# A nanobody against a Bacteroides DUF1573 domain-containing protein

Target sequence: MQNTKTSDICFTDTLHNFGTIPLSQPIDSFDFKFTNCGQKKLVILGVEVSCRCTKVYYSHAPIEPDKESFIRVIYDARGHQPEYFNKSIKVISNAKKDIVTLKISGNLQ

Starting nanobody, numbered sequentially rather than by an antibody scheme: QVQLVESGGGSVQAGGSLRLSCAASGNTSDIDIYGWFRQAPGKEREGVAALFTIDGSTYYADSVKGRFTVSLDNAKNTVYLQMNSLKPEDTALYYCAAIEFQVVSDALDEDEYDYWGQGTQVTVSA

All structures and binding effects here are model predictions, and experiments might show otherwise.

## The binding loops and the target's Val56–His60 stretch

Our first mutant combined I54G, V103A and V104F, and they made predicted binding far weaker. In the starting design, CDR2's Ile54 rested on the target's Ile27 and Ile74. In CDR3, Val103 lay against target Val56 and Tyr58, while Val104 formed backbone hydrogen bonds with both and touched Tyr57. The mutant had no reliable pose, so lost packing and added bulk were both suspects.

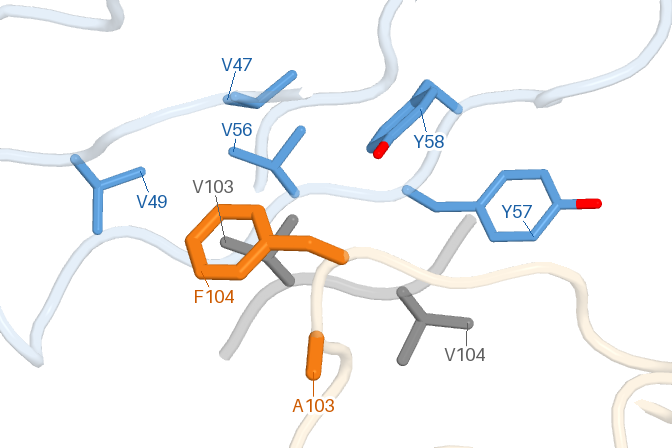
V104F and V103A overlaid on the earlier pose near target Val56, Tyr57 and Tyr58, with old side chains gray, new ones orange and target residues blue. Here and below, any dashes link polar atoms that lie close in one sampled model; the text follows the consensus of the predictions, so the two can differ.

Following S29R, F52S and S57N, the nanobody was expected to bind less tightly. Its Ser29 backbone had hydrogen-bonded to target Arg78, its Phe52 had leaned on Tyr57, and its Ser57 had hydrogen-bonded to Arg72. Losing the aromatic ring may have hurt, but no clear pose emerged.

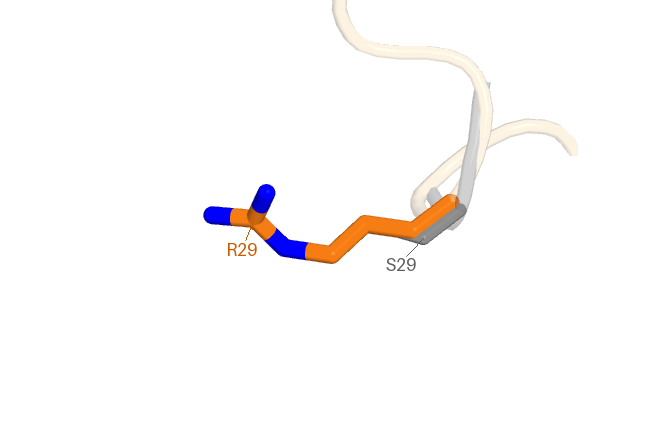
S29R overlaid on the earlier pose, with no target residue close enough to draw.

From what the model said, D106I likely diminished binding greatly. CDR3's Asp106 had only grazed the target's Tyr57 and Tyr58, so its contacts did not explain why the mutant lacked a dependable pose.

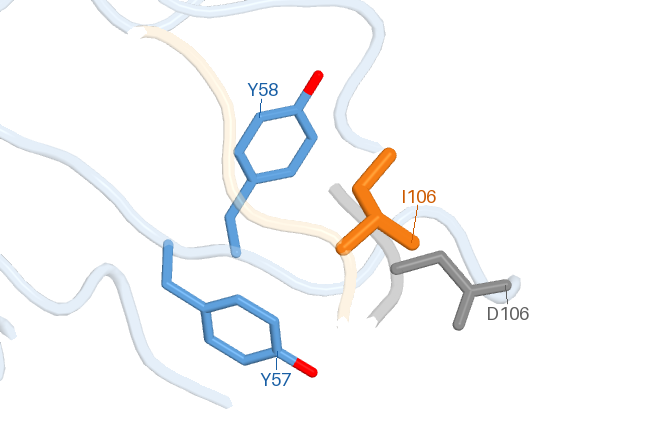
D106I overlaid on the earlier pose beside target Tyr57 and Tyr58.

Against the current lead, still our starting design, V103I, S105Q and D106N were predicted to leave a much poorer binder. Val103 and Ser105 had both packed on the target's Tyr58. Larger side chains may have crowded it, though the placement was uncertain and no substitution could be singled out.

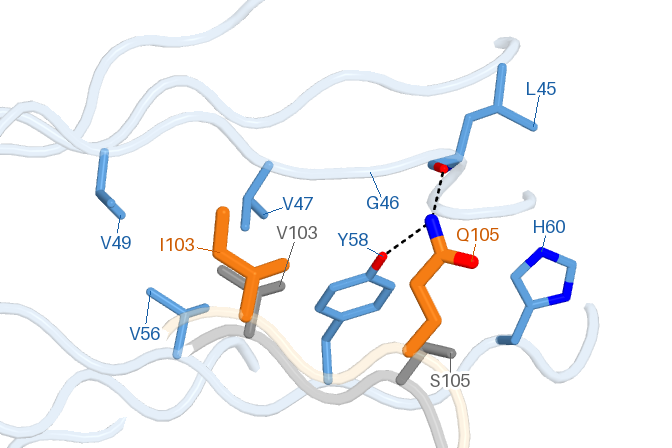
S105Q and V103I near target Val47, Val56, Tyr58 and His60.

Next came D30S, I99L and S105N, which made predicted binding stronger. Position 30 still only brushed target Arg78, and position 99 had no lasting contact either way. Asn105 kept serine's packing on Tyr58 and added packing and backbone hydrogen bonds with target His60. The nanobody's Asp106 also settled against His60, while its Gln102 lost a hydrogen bond to target Cys51. The new contacts pointed to S105N, though it was never tested alone. We carried all three forward as the current lead.

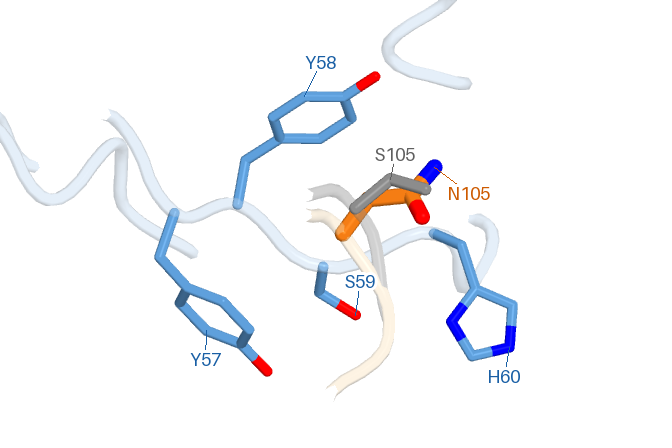
S105N beside target Tyr58, Ser59 and His60.

## Around the target's Lys55, Tyr57 and Arg72

Following F101D, the nanobody was expected to bind far less tightly. CDR3's Phe101 had covered the target's Lys55, Val56 and Ile74, and the mutant found no convincing pose. A nearby lysine might seem to invite aspartate, but this patch probably needed a nonpolar cover.

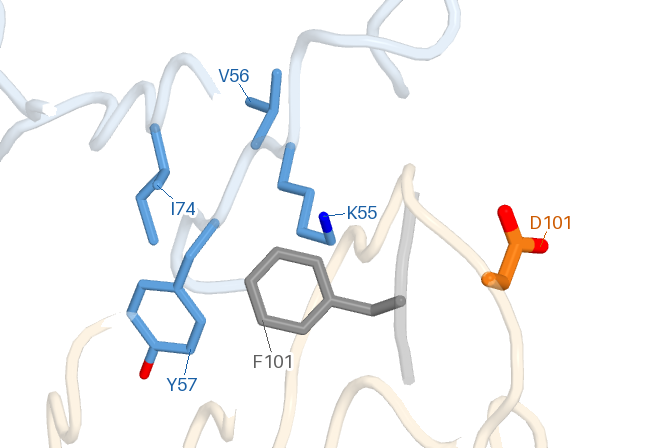
F101D near target Lys55, Val56, Tyr57 and Ile74.

According to the model, S57T likely had no real effect on binding. The nanobody's Ser57 had hydrogen-bonded to target Arg72, whereas threonine hardly reached it. That bond seemed dispensable, and we kept the current lead.

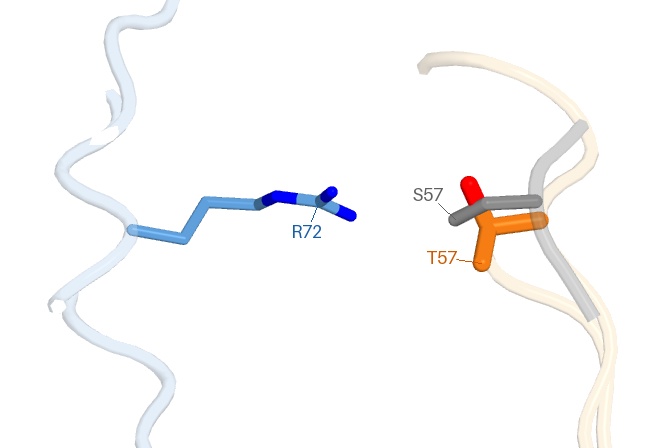
S57T beside target Arg72.

Against the current lead, D32N, F52W and Y59A were predicted to give a much poorer binder. CDR1's Asp32 had formed a salt bridge with target Lys55, despite lying near the like-charged Asp76. CDR2's Phe52 and Tyr59 had both packed on target Tyr57. The mutant, which could not be placed reliably, removed a charge, enlarged one ring and deleted another, and any of these might have mattered.

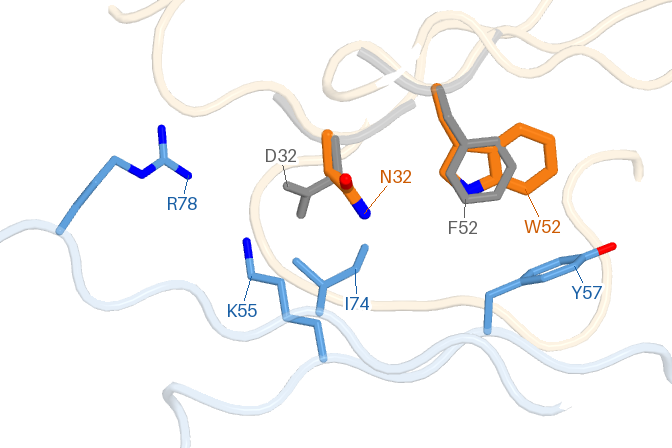
D32N and F52W overlaid on the earlier pose near target Lys55, Tyr57, Ile74 and Arg78.

Together, S29L, D32E and D106V made modelled binding much weaker. The original residues had contacted the target's Arg78, Lys55 and His60, respectively. Glutamate preserved the charge at 32 but lengthened its reach, and valine put a branched, nonpolar group at 106. Without a trustworthy pose, we could not separate their effects.

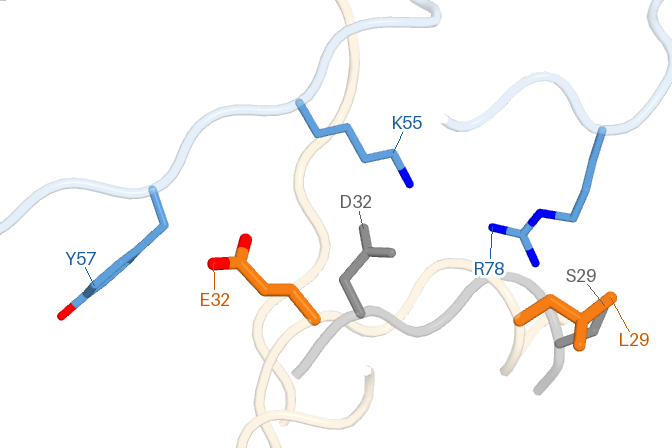
D32E and S29L overlaid on the earlier pose near target Lys55, Tyr57 and Arg78.

With I54L, D55Y and S57T, the nanobody was expected to hold the target far less tightly, and its pose became uncertain. S57T alone had been harmless, which cast suspicion on the other two. Leucine reshaped the side chain facing target Ile27 and Ile74, and tyrosine removed the acid that paired with Arg72.

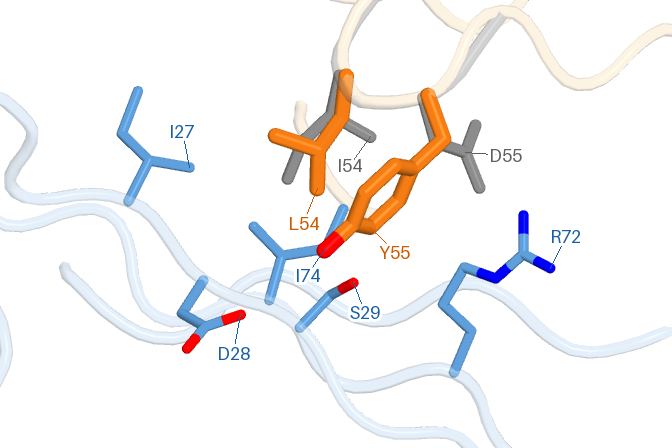
I54L and D55Y overlaid on the earlier pose near target Ile27, Arg72 and Ile74.

From what the model said, A107P likely left binding about the same. Like alanine, proline at this CDR3 position only skimmed target Tyr57. The nanobody's Asn105 gained a hydrogen bond to Tyr58 while its Ser57 lost the one to Arg72. We did not keep the proline.

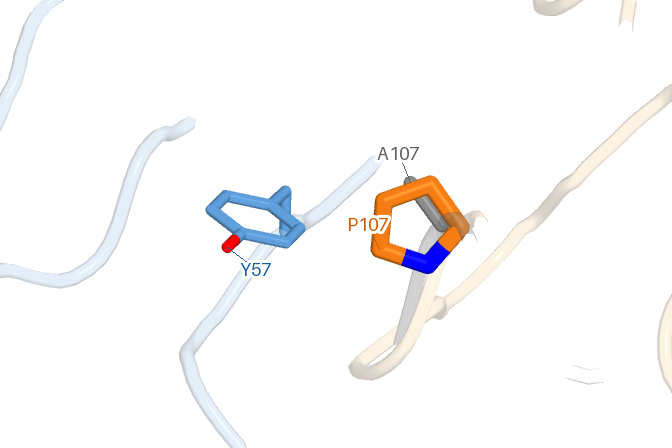
A107P beside target Tyr57.

Against the current lead, A107V was predicted to yield a better binder. Valine packed on target Tyr57, apparently filling space that alanine and proline had left open. The nanobody's Phe52 also gained contact with Arg72, and its Asn105 hydrogen-bonded to Tyr58. This mutant became the current lead.

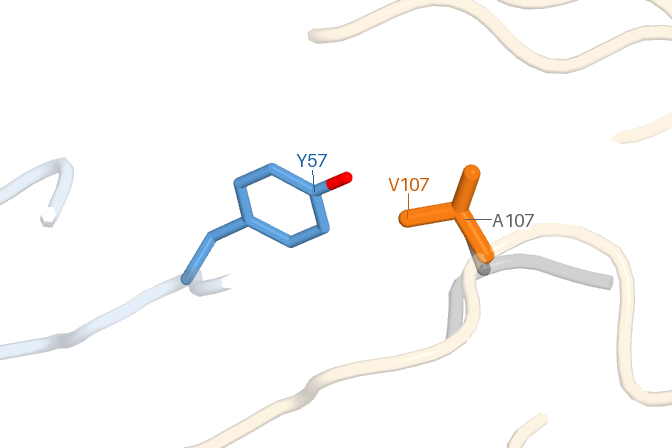
A107V beside target Tyr57.

The single substitution D55S made predicted binding far weaker and left no credible pose. CDR2's Asp55 had formed a salt bridge with target Arg72, which short, neutral serine could not replace. Since the tyrosine mutant had also fared badly, the charge pair looked important.

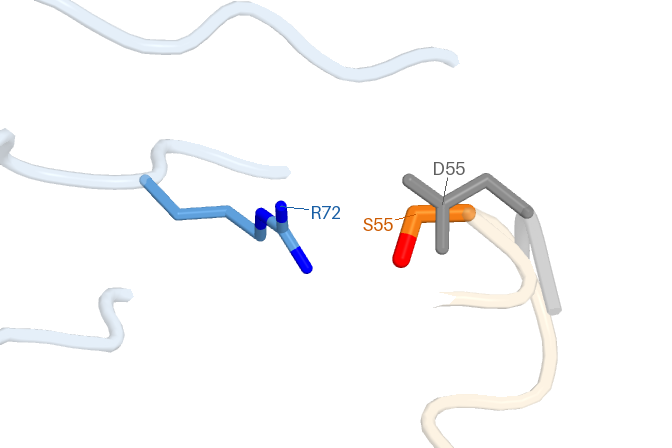
D55S overlaid on the earlier pose beside target Arg72.

## CDR3 along the target's Val49–His60 segment

Following N105R, the nanobody was expected to bind much less tightly. Arginine still packed on target Tyr58 and His60, but all of asparagine's hydrogen bonds to them disappeared, as did the contact between the nanobody's Phe52 and target Arg72. Packing alone seemed insufficient here.

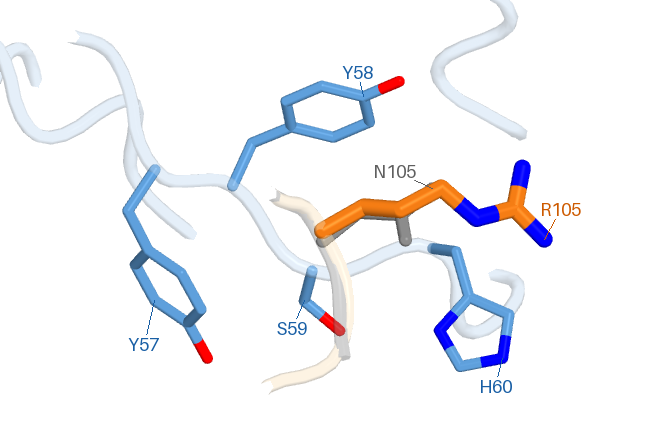
N105R beside target Tyr58, Ser59 and His60.

The model suggested that N105Q likely diminished binding greatly. Glutamine retained the packing and the backbone-to-backbone bond with target His60, but lost the other His60 bond and the one to Tyr58. It offered the same amide one carbon farther out, so length appeared to matter.

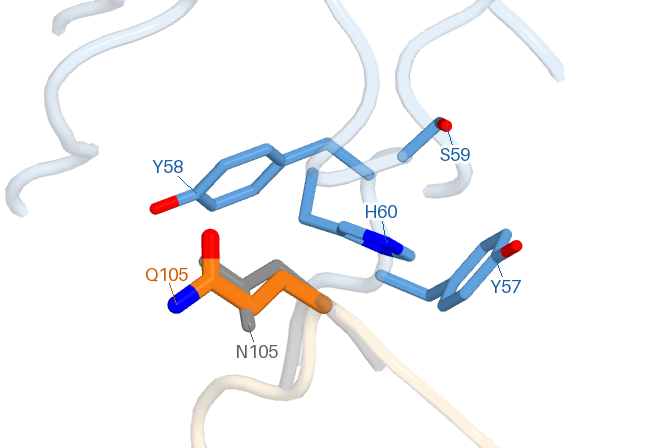
N105Q beside target Tyr58, Ser59 and His60.

Against the current lead, S29E, F101L and Q102R were predicted to leave a poorer binder. Glu29 kept the backbone bond to target Arg78, and Leu101 still covered Lys55 and Val56. Gln102 had packed on target Val49 and Arg52 and hydrogen-bonded to the backbones of Arg52 and Thr54. Arginine kept only the backbone pairing with Val56 and brought a positive charge near Arg52. Farther along CDR3, Val103 gained contact with Val56, but Val104 lost Tyr57 and Asn105 lost its Tyr58 bond. Q102R was the likeliest cause, though it was not isolated.

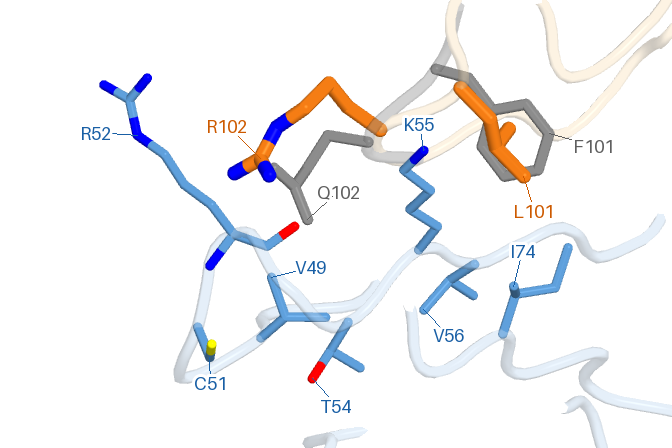
Q102R and F101L near target Val49, Arg52, Thr54, Lys55 and Val56.

On its own, V104F made computed binding far weaker, with no settled pose. The nanobody's Val104 had packed on target Tyr57 while pairing, strand to strand, with the backbones of Val56 and Tyr58. A bulky ring probably disrupted that close fit, and might by itself have accounted for our first mutant's result.

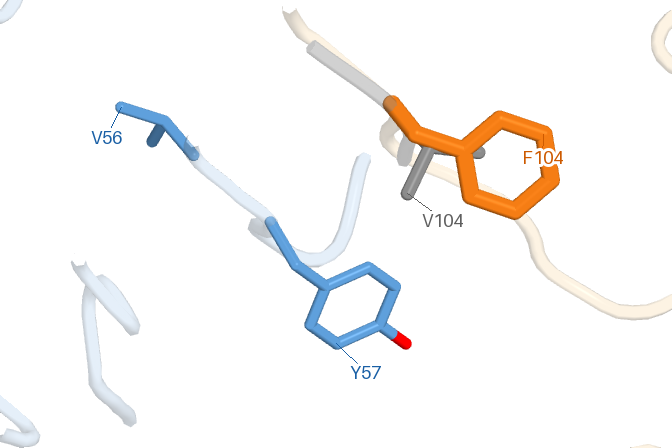
V104F beside target Val56 and Tyr57.

Following D106Y, the nanobody was expected to bind about as tightly as the current lead, which we kept. Tyrosine rested on target His60 as aspartate had, although the nanobody's Asn105 lost its bond to Tyr58. Neither a negative charge nor small size seemed essential at 106, so the earlier isoleucine result remained unexplained.

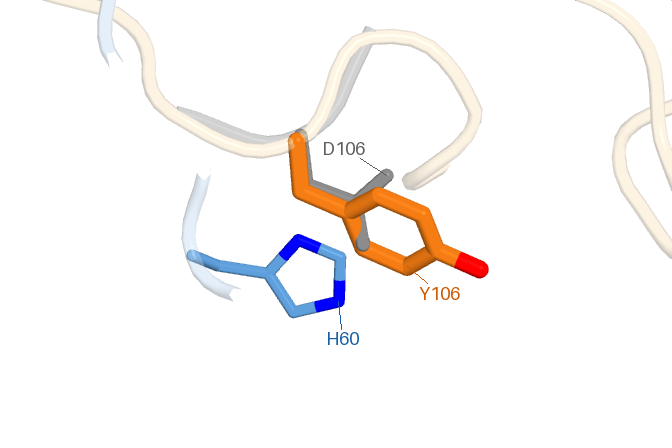
D106Y beside target His60.

## The whole interface

The best design carried D30S, I99L, S105N and A107V. Its predicted binding was far better than the starting design's, with moderate confidence in the modelled interface.

Final sequence: QVQLVESGGGSVQAGGSLRLSCAASGNTSSIDIYGWFRQAPGKEREGVAALFTIDGSTYYADSVKGRFTVSLDNAKNTVYLQMNSLKPEDTALYYCAALEFQVVNDVLDEDEYDYWGQGTQVTVSA

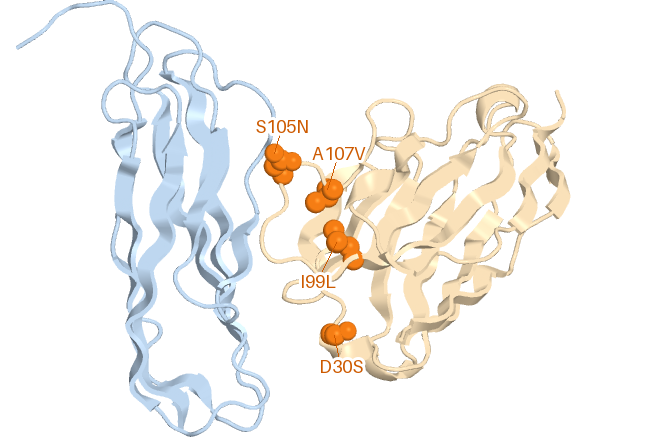
The final complex, with the target pale blue, the nanobody pale orange and side chains that differ from the start shown as orange spheres.

The predictions favored a CDR3 that paired with the target's backbone at Val56, Tyr58 and His60. Along that loop, they preferred a nonpolar residue at 101, glutamine at 102 by the target's Arg52 turn, compact valine at 104, asparagine at 105 for hydrogen bonds to Tyr58 and His60, and valine at 107 against Tyr57. In CDR2, they favored aspartate at 55 opposite target Arg72. The nanobody's Asp32, Phe52, Ile54, Tyr59 and Val103 also made contacts, but were only changed in combinations, so their individual importance stayed uncertain.

Threonine at 57 and tyrosine at 106 were tolerated. The predictions argued against an acid at 101, a bulky ring at 104, longer side chains at 105, isoleucine at 106, losing the charge at 55 and, less certainly, a positive charge at 102.